Engineer: The target is an ArsR family transcriptional regulator from Verrucomicrobiota: MDLIQIYQCLCDRTRLRIVNLLTHGPLCVCHFQQILDIPQAKVSQHLAYLRKHEMVETTRKGTWIIYSLPERPTRELEANLKCLQDCTASDKMFHEDLTRLSRIQKCSDWKEYCGPKSCC

The starting binder is a nanobody: QVQLVESGGGVVQPGRSLRLSCAASGFTVSVASLGWYRQAPGKQRELVASIKNLAGIINYADSVKGRFTISRDNSKNTMYLQMNSLKPEDTAVYYCAKRRPYDYDDRYDYWGQGTQVTVSS

Here is the predicted structure of the unmutated complex.
């Protein structure tokens, strides 16, 4: 993907939050819904956009779709992902997203379930 | 095709240093979840150090903290393990390993062939 496609993908607050979360590992739709506190339909639209432009990759686990960053990003994408990581390190919104992710990941079965779950 | 090739092992005296390399192909090291494992004769493989995802979250086994340093060099698509203050207890075959990008259960699906490290007087 070229620079224009990268910036089109990243020029949206929700997509920036999604991509930032994915720098910490793969996630499914329910994790994004829980962390971002937005309707699943909106999360799915943003994920479909990112997938269409090849900014994210997917794998199926049972009935769930697991989203991850590309295993072989272009040089341009890799550089922009590192820039995002550096620029968000002290930003309150992104820090709170990572805190919510950390709470989810403390549940021992968080990878086994993709749906509403109150234990974490 | 994912491939991992370790190098840099050898025979050294206690207190000396070695640097292990894990040359990778088929994926980009900076976005992957990678680890160094070791296996001494008659023992199970144990995690030595890991570096996970683009965020680069690092963990060390207690037995190597402060002595070993894991790192990545994207320009060479290579992971390193700097091993300082080596002890006879560090004698083992050292392996680099990679997780699948979507699988977070503690299984490493890709392994190198290993490199021998021997620390003896």
């Amino acid at each position: 993907m070229d620079l224009i496609q990268i910036y089109q993908c990243l020029c949206d607050r929700t997509r920036l939050r999604i991509v930032n979360l994915l720098t910490h590992g793969p996630l499914c739709v329910c994790h994004f819904q829980q962390i971002l506190d937005i309707p699943q339909a909106k999360v799915s639209q943003h994920l479909a956009y990112l997938r269409k432009h090849e900014m994210v990759e997917t794998t199926r686990k049972g009935t769930w779709i697991i989203y991850s960053l590309p295993e072989r990003p272009t040089r341009e994408l890799e550089a922009n992902l590192k820039c995002l990581q550096d620029c968000t390190a002290s930003d309150k919104m992104f820090h709170e997203d990572l805190t919510r992710l950390s709470r989810i990941q403390k549940c021992s079965d968080w990878k086994e379930y993709c749906g509403p779950k109150s234990c974490c | 095709q994912v491939q991992l090739v370790e190098s840099g092992g050898g025979v050294v005296q206690p207190g000396r240093s070695l640097r292990l390399s894990c040359a990778a192909s088929g994926f980009t090291v900076s976005v992957a979840s990678l680890g160094w494992y070791r296996q001494a004769p008659g023992k199970q493989r144990e995690l030595v150090a890991s570096i996970k995802n683009l965020a680069g979250i690092i963990n060390y086994a207690d037995s190597v903290k402060g002595r070993f340093t894991i790192s990545r060099d994207n320009s060479k698509n290579t992971m390193y393990l700097q091993m300082n203050s080596l002890k006879p207890e560090d004698t083992a075959v050292y392996y680099c390993a990679k997780r699948r990008p979507y699988d977070y259960d503690d299984r490493y699906d890709y392994w190198g062939q290993g490199t021998q490290v021997t620390v003896s007087s």

Where do they meet?

Analyst: Numbering each chain sequentially, without an antibody scheme, the binder's CDR1 lies against target Glu71, Pro73 and Glu78. CDR2 pairs its backbone with target Thr23 and touches His24 and Leu81. CDR3 reaches target Pro26, Thr59, Ile66, Trp110 and Lys111, and forms a salt bridge with Glu71. Every structure and outcome here is a computed prediction, untested by experiment.

Engineer: Call the best design so far the template. The first step changes binder threonine 28 to glutamate. Does the variant retain less affinity?

Analyst: Yes, it is predicted to retain far less. Thr28, in CDR1, shares a backbone hydrogen bond with target Glu71 and rests against Pro73. With glutamate, no reliable binding arrangement emerges. A negative charge near target Glu71 and Glu78 may be repelled. The template keeps threonine.

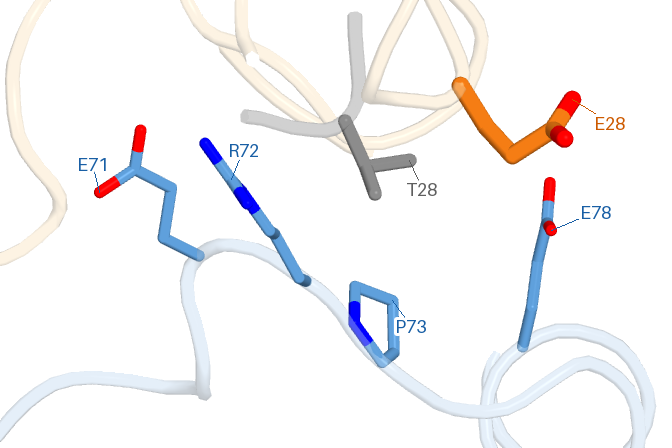
Threonine 28 to glutamate near target Glu71, Pro73 and Glu78, with the old side chain gray, the new one orange and target residues blue. Only one of the repeated predictions is pictured each time, with dashes for its possible hydrogen bonds; only those that persist from model to model count as bonds in the text.

Engineer: How does binder asparagine 53 to serine fare against the template?

Analyst: It fares worse in the prediction, so asparagine stays. Asn53, in CDR2, touches target His24 and Gly25 and hydrogen bonds to the His24 backbone. Serine still touches His24 but bonds to the Gly25 backbone instead. The shorter side chain may fit this edge of the site less well, even with a replacement bond.

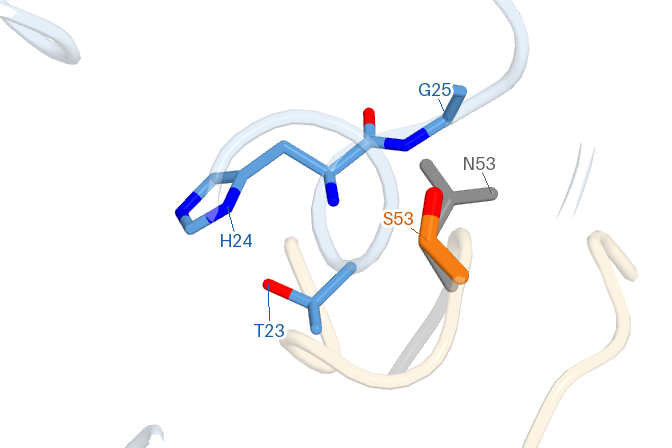
Asparagine 53 to serine beside target Thr23, His24 and Gly25.

Engineer: Is binding increased, decreased or unchanged by binder asparagine 53 to glycine?

Analyst: Predicted binding is greatly decreased, and the template stands. Glycine removes the side chain that meets target His24 and Gly25, and the binder can no longer be placed with confidence. Lost contact and a more flexible loop could both contribute.

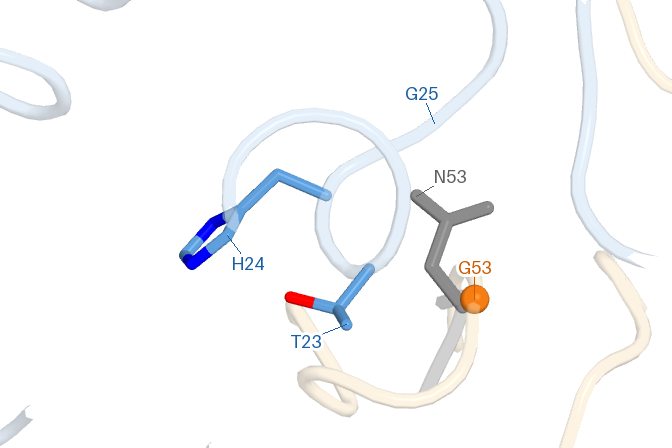
Asparagine 53 to glycine beside target Thr23, His24 and Gly25.

Engineer: Suppose I say binder tyrosine 104 to phenylalanine would impair recognition. True?

Analyst: Not true; recognition is predicted to improve. Tyr104, in CDR3, lies against target Pro26, Trp110 and Lys111. Phenylalanine keeps those contacts, adds target Leu27, His31, Trp64 and Ile66, and hydrogen bonds through its backbone to Lys111. Losing the polar hydroxyl plausibly lets the ring settle into this largely hydrophobic patch. This variant becomes the template.

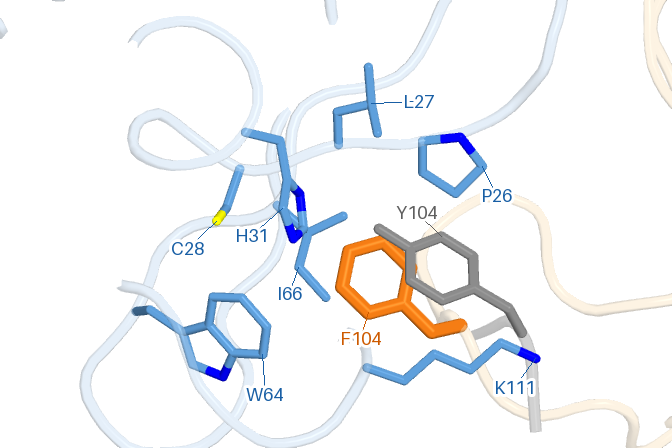
Tyrosine 104 to phenylalanine among target Pro26, Leu27, His31, Trp64, Ile66 and Lys111.

Engineer: The next step combines binder leucine 54 to serine with phenylalanine 104 to aspartate. Does it retain less affinity?

Analyst: Yes, far less by prediction, and neither substitution is kept. Leu54, in CDR2, contacts target Thr23 and Leu81, while Phe104 occupies the patch around Pro26 and Trp64. The variant has no dependable docking arrangement. Small polar or charged groups probably suit these surfaces poorly, but this step cannot divide the blame.

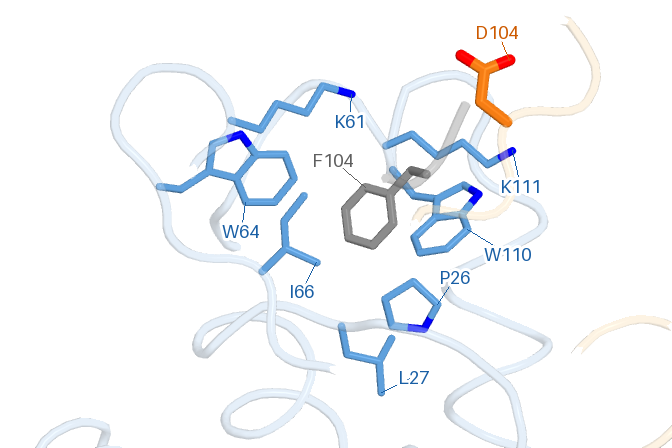
Phenylalanine 104 to aspartate, laid onto the earlier design's pose, near target Pro26, Trp64, Ile66, Trp110 and Lys111.

Engineer: How does binder alanine 55 to tyrosine fare?

Analyst: Far worse, as modelled, so alanine remains. Ala55, in CDR2, makes a backbone hydrogen bond with target Thr23 and sits against His24. With tyrosine, the binder's placement becomes uncertain. The ring may disturb this close approach between backbones.

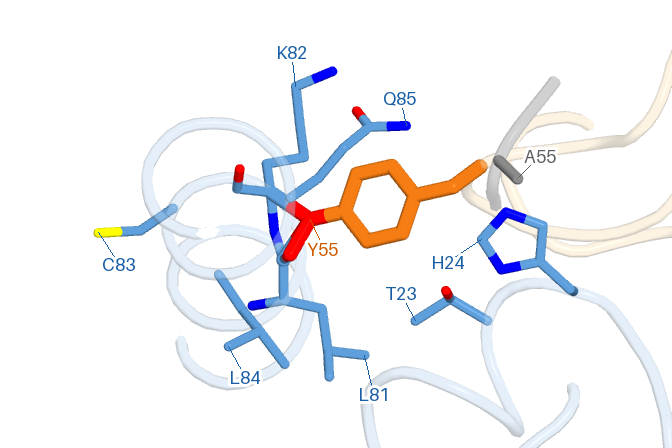
Alanine 55 to tyrosine near target Thr23, His24, Leu81 and Gln85.

Engineer: How would you classify the effect of binder alanine 55 to serine on binding?

Analyst: Sharply decreased in the prediction, leaving the template as it is. Serine adds only a hydroxyl beside target Thr23 and His24, yet it too yields no convincing complex. Bulk alone therefore seems unable to explain the preference for alanine.

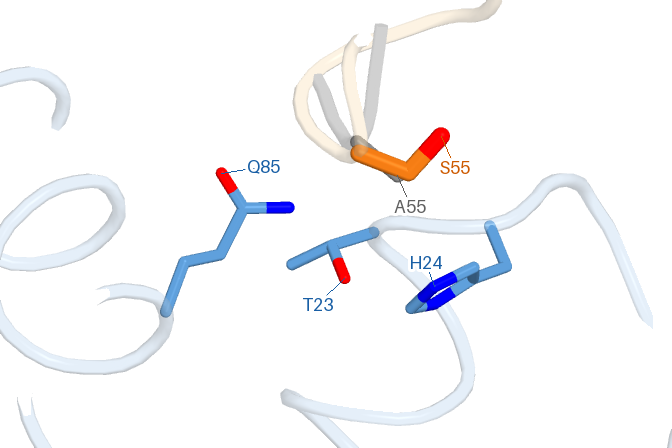
Alanine 55 to serine near target Thr23, His24 and Gln85.

Engineer: Binder valine 31 to phenylalanine would impair recognition. Is that true?

Analyst: Not true; modelled recognition improves, and the substitution joins the template. Val31, in CDR1, touches target Glu71 and Pro73. Phenylalanine keeps Pro73 and trades Glu71 for Glu78 and Leu81. Binder Ser30 loses its hydrogen bond to Glu78, so the ring's longer reach across nonpolar surface appears to outweigh that loss.

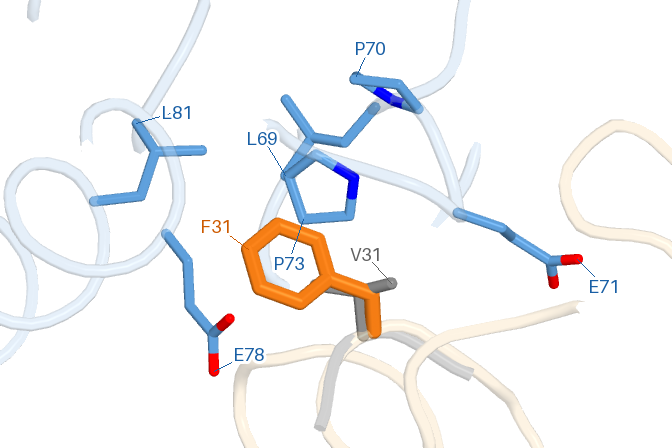
Valine 31 to phenylalanine near target Glu71, Pro73, Glu78 and Leu81.

Engineer: Does binder phenylalanine 31 to aspartate leave less affinity than this template has?

Analyst: Yes, much less is expected, so Phe31 stays. The ring that meets target Pro73, Glu78 and Leu81 is gone, and no trustworthy pose remains. Aspartate offers little nonpolar surface and would bring negative charge near target Glu71 and Glu78, which is probably unfavorable.

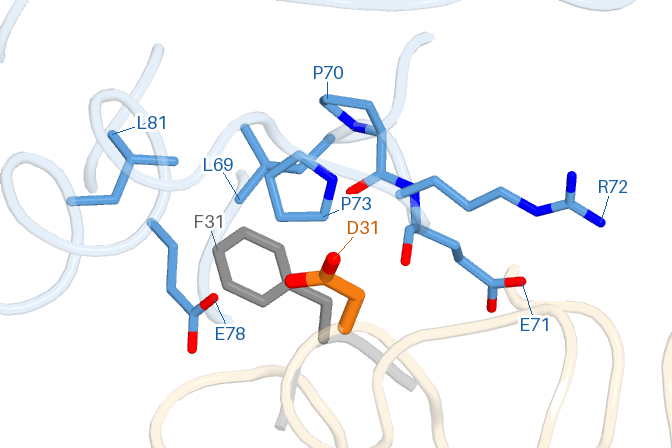
Phenylalanine 31 to aspartate, laid onto the earlier design's pose, near target Glu71, Pro73, Glu78 and Leu81.

Engineer: How does the binder fare with both tyrosine 102 to aspartate and phenylalanine 104 to leucine?

Analyst: It is predicted to fare better, and both CDR3 substitutions enter the template. Going into this step, Tyr102 touches only target Thr59; aspartate touches Ile66 too. Phe104 by now lacks its contacts with target Trp64 and Trp110. Leucine regains them and gives up target Leu27 and His31, while keeping Pro26, Ile66 and Lys111, including the hydrogen bond. A branched hydrophobic side chain seems compatible with this patch, but neither substitution is tried alone, so the credit belongs to the pair.

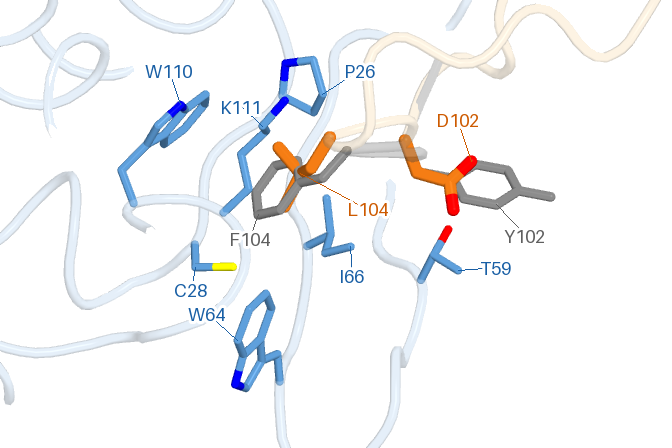
Tyrosine 102 to aspartate and phenylalanine 104 to leucine near target Pro26, Thr59, Trp64, Ile66, Trp110 and Lys111.

Engineer: Does binder leucine 54 to glutamate increase binding, decrease it or leave it unchanged?

Analyst: It greatly decreases computed binding, and leucine is retained. Leu54 nestles against target Thr23, Leu81 and Lys82, with its backbone hydrogen bonded to Thr23 and Gln85. Glutamate gives no well-defined complex, despite the positive Lys82 nearby. This single substitution suggests that the position needs nonpolar contact more than a possible charge pair.

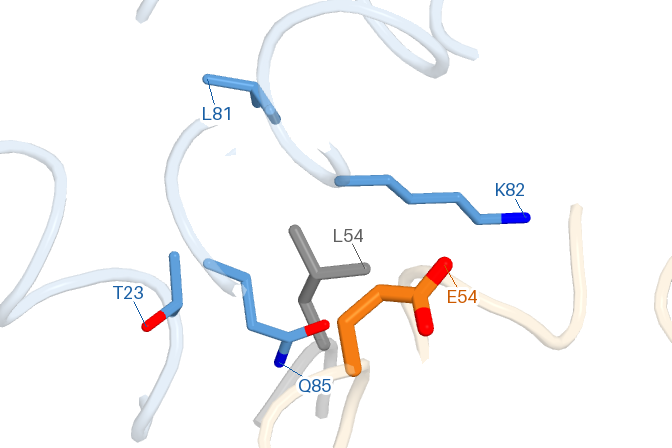
Leucine 54 to glutamate, laid onto the earlier design's pose, near target Thr23, Leu81, Lys82 and Gln85.

Engineer: True or not: binder alanine 55 to glycine would impair recognition?

Analyst: True, recognition is predicted to be severely impaired, so the template is unchanged. Glycine could in principle keep the backbone bond with target Thr23, but the binder finds no reliable position. Alanine's methyl group may matter both for touching target His24 and for restraining the loop.

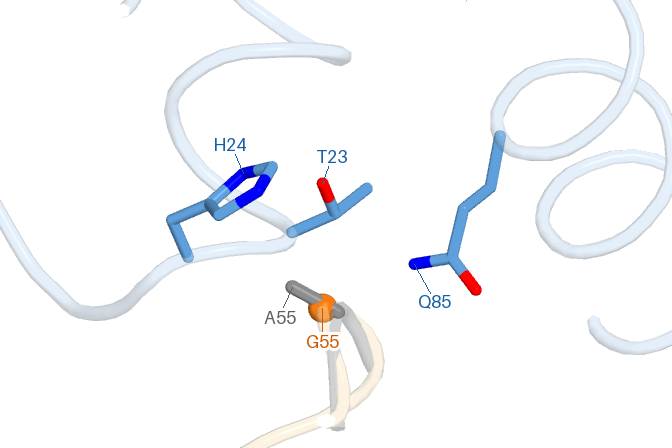
Alanine 55 to glycine near target Thr23, His24 and Gln85.

Engineer: Does the binder retain less affinity with alanine 55 to lysine?

Analyst: Yes, predicted affinity is lower, and Ala55 stays. Lysine preserves the backbone bond with target Thr23 and the contact with His24. Binder Asn53 regains a hydrogen bond to the His24 backbone, but binder Leu54 loses contact with target Lys82, and binder Ile57 with His24. The loop may accommodate a flexible side chain at the expense of neighboring packing.

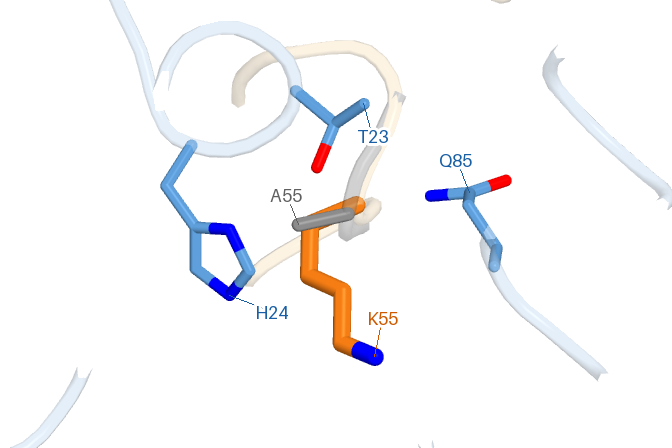
Alanine 55 to lysine near target Thr23, His24 and Gln85.

Engineer: How does binder serine 30 to glutamine compare with the template?

Analyst: It fares about equally in the prediction and is not carried forward. Ser30, in CDR1, now only grazes target Glu78 and Lys82. Glutamine makes fuller contact with Lys82, while binder Leu54 loses its own contact there. The gain and loss may cancel.

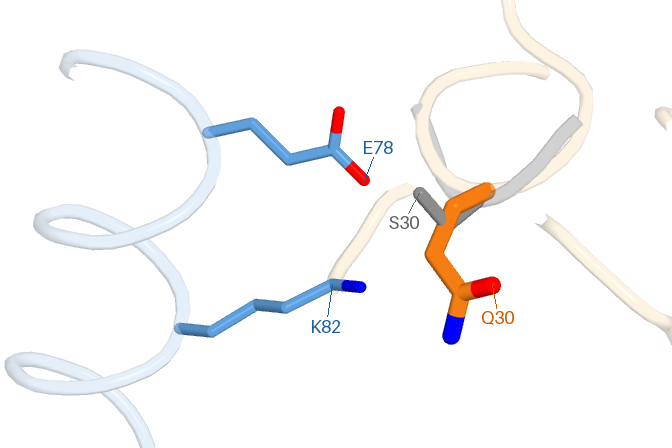
Serine 30 to glutamine beside target Glu78 and Lys82.

Engineer: Classify binding after binder threonine 28 to glycine: increased, decreased or unchanged?

Analyst: Decreased, as computed, so threonine stays. The backbone bond with target Glu71 survives. Binder Ser30 even gains contact with target Glu78, and binder Phe31 with Leu69 and Leu77. These contacts do not explain the decline; extra loop flexibility is one possibility.

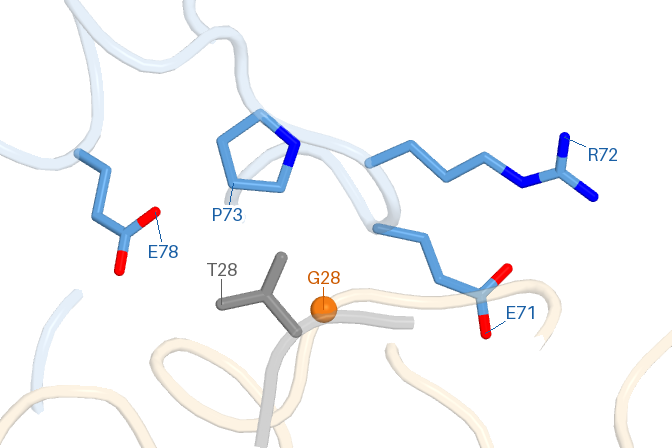
Threonine 28 to glycine near target Glu71, Arg72, Pro73 and Glu78.

Engineer: Which design is best overall?

Analyst: The template carrying valine 31 to phenylalanine, tyrosine 102 to aspartate and tyrosine 104 to leucine: QVQLVESGGGVVQPGRSLRLSCAASGFTVSFASLGWYRQAPGKQRELVASIKNLAGIINYADSVKGRFTISRDNSKNTMYLQMNSLKPEDTAVYYCAKRRPDDLDDRYDYWGQGTQVTVSS

It is predicted to bind far better than the starting nanobody, with a confidently modelled interface.

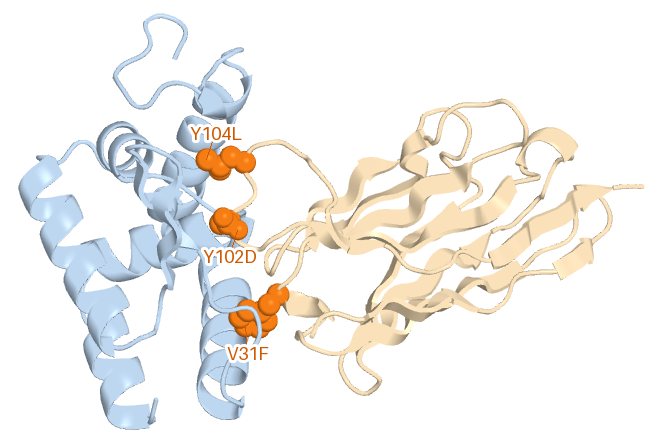
The whole final complex, with the target pale blue, the binder pale orange and side chains that differ from the start as orange spheres.

Engineer: What does this target want from a binder?

Analyst: The predictions favor hydrophobic side chains at three binder positions: phenylalanine at 31 against target Pro73 and Leu81, leucine at 54 against Thr23, Leu81 and Lys82, and leucine at 104 among Pro26, Trp64, Ile66 and Trp110. At 104, phenylalanine beats tyrosine, and leucine is supported only together with binder Asp102.

They also favor keeping binder Thr28, whose backbone bonds to target Glu71, and binder Asn53 and Ala55 beside target His24, with the backbones of 54 and 55 paired to Thr23. Binder Lys98, Asp105 and Asp106 form salt bridges with target Glu71, Lys61 and Lys111 respectively, though no step tests them. Binder position 30 accepts serine or glutamine.

The predictions argue against negative charge at binder positions 28, 31 and 54, glycine at 28 or 53, serine at 53, and every tried replacement for Ala55.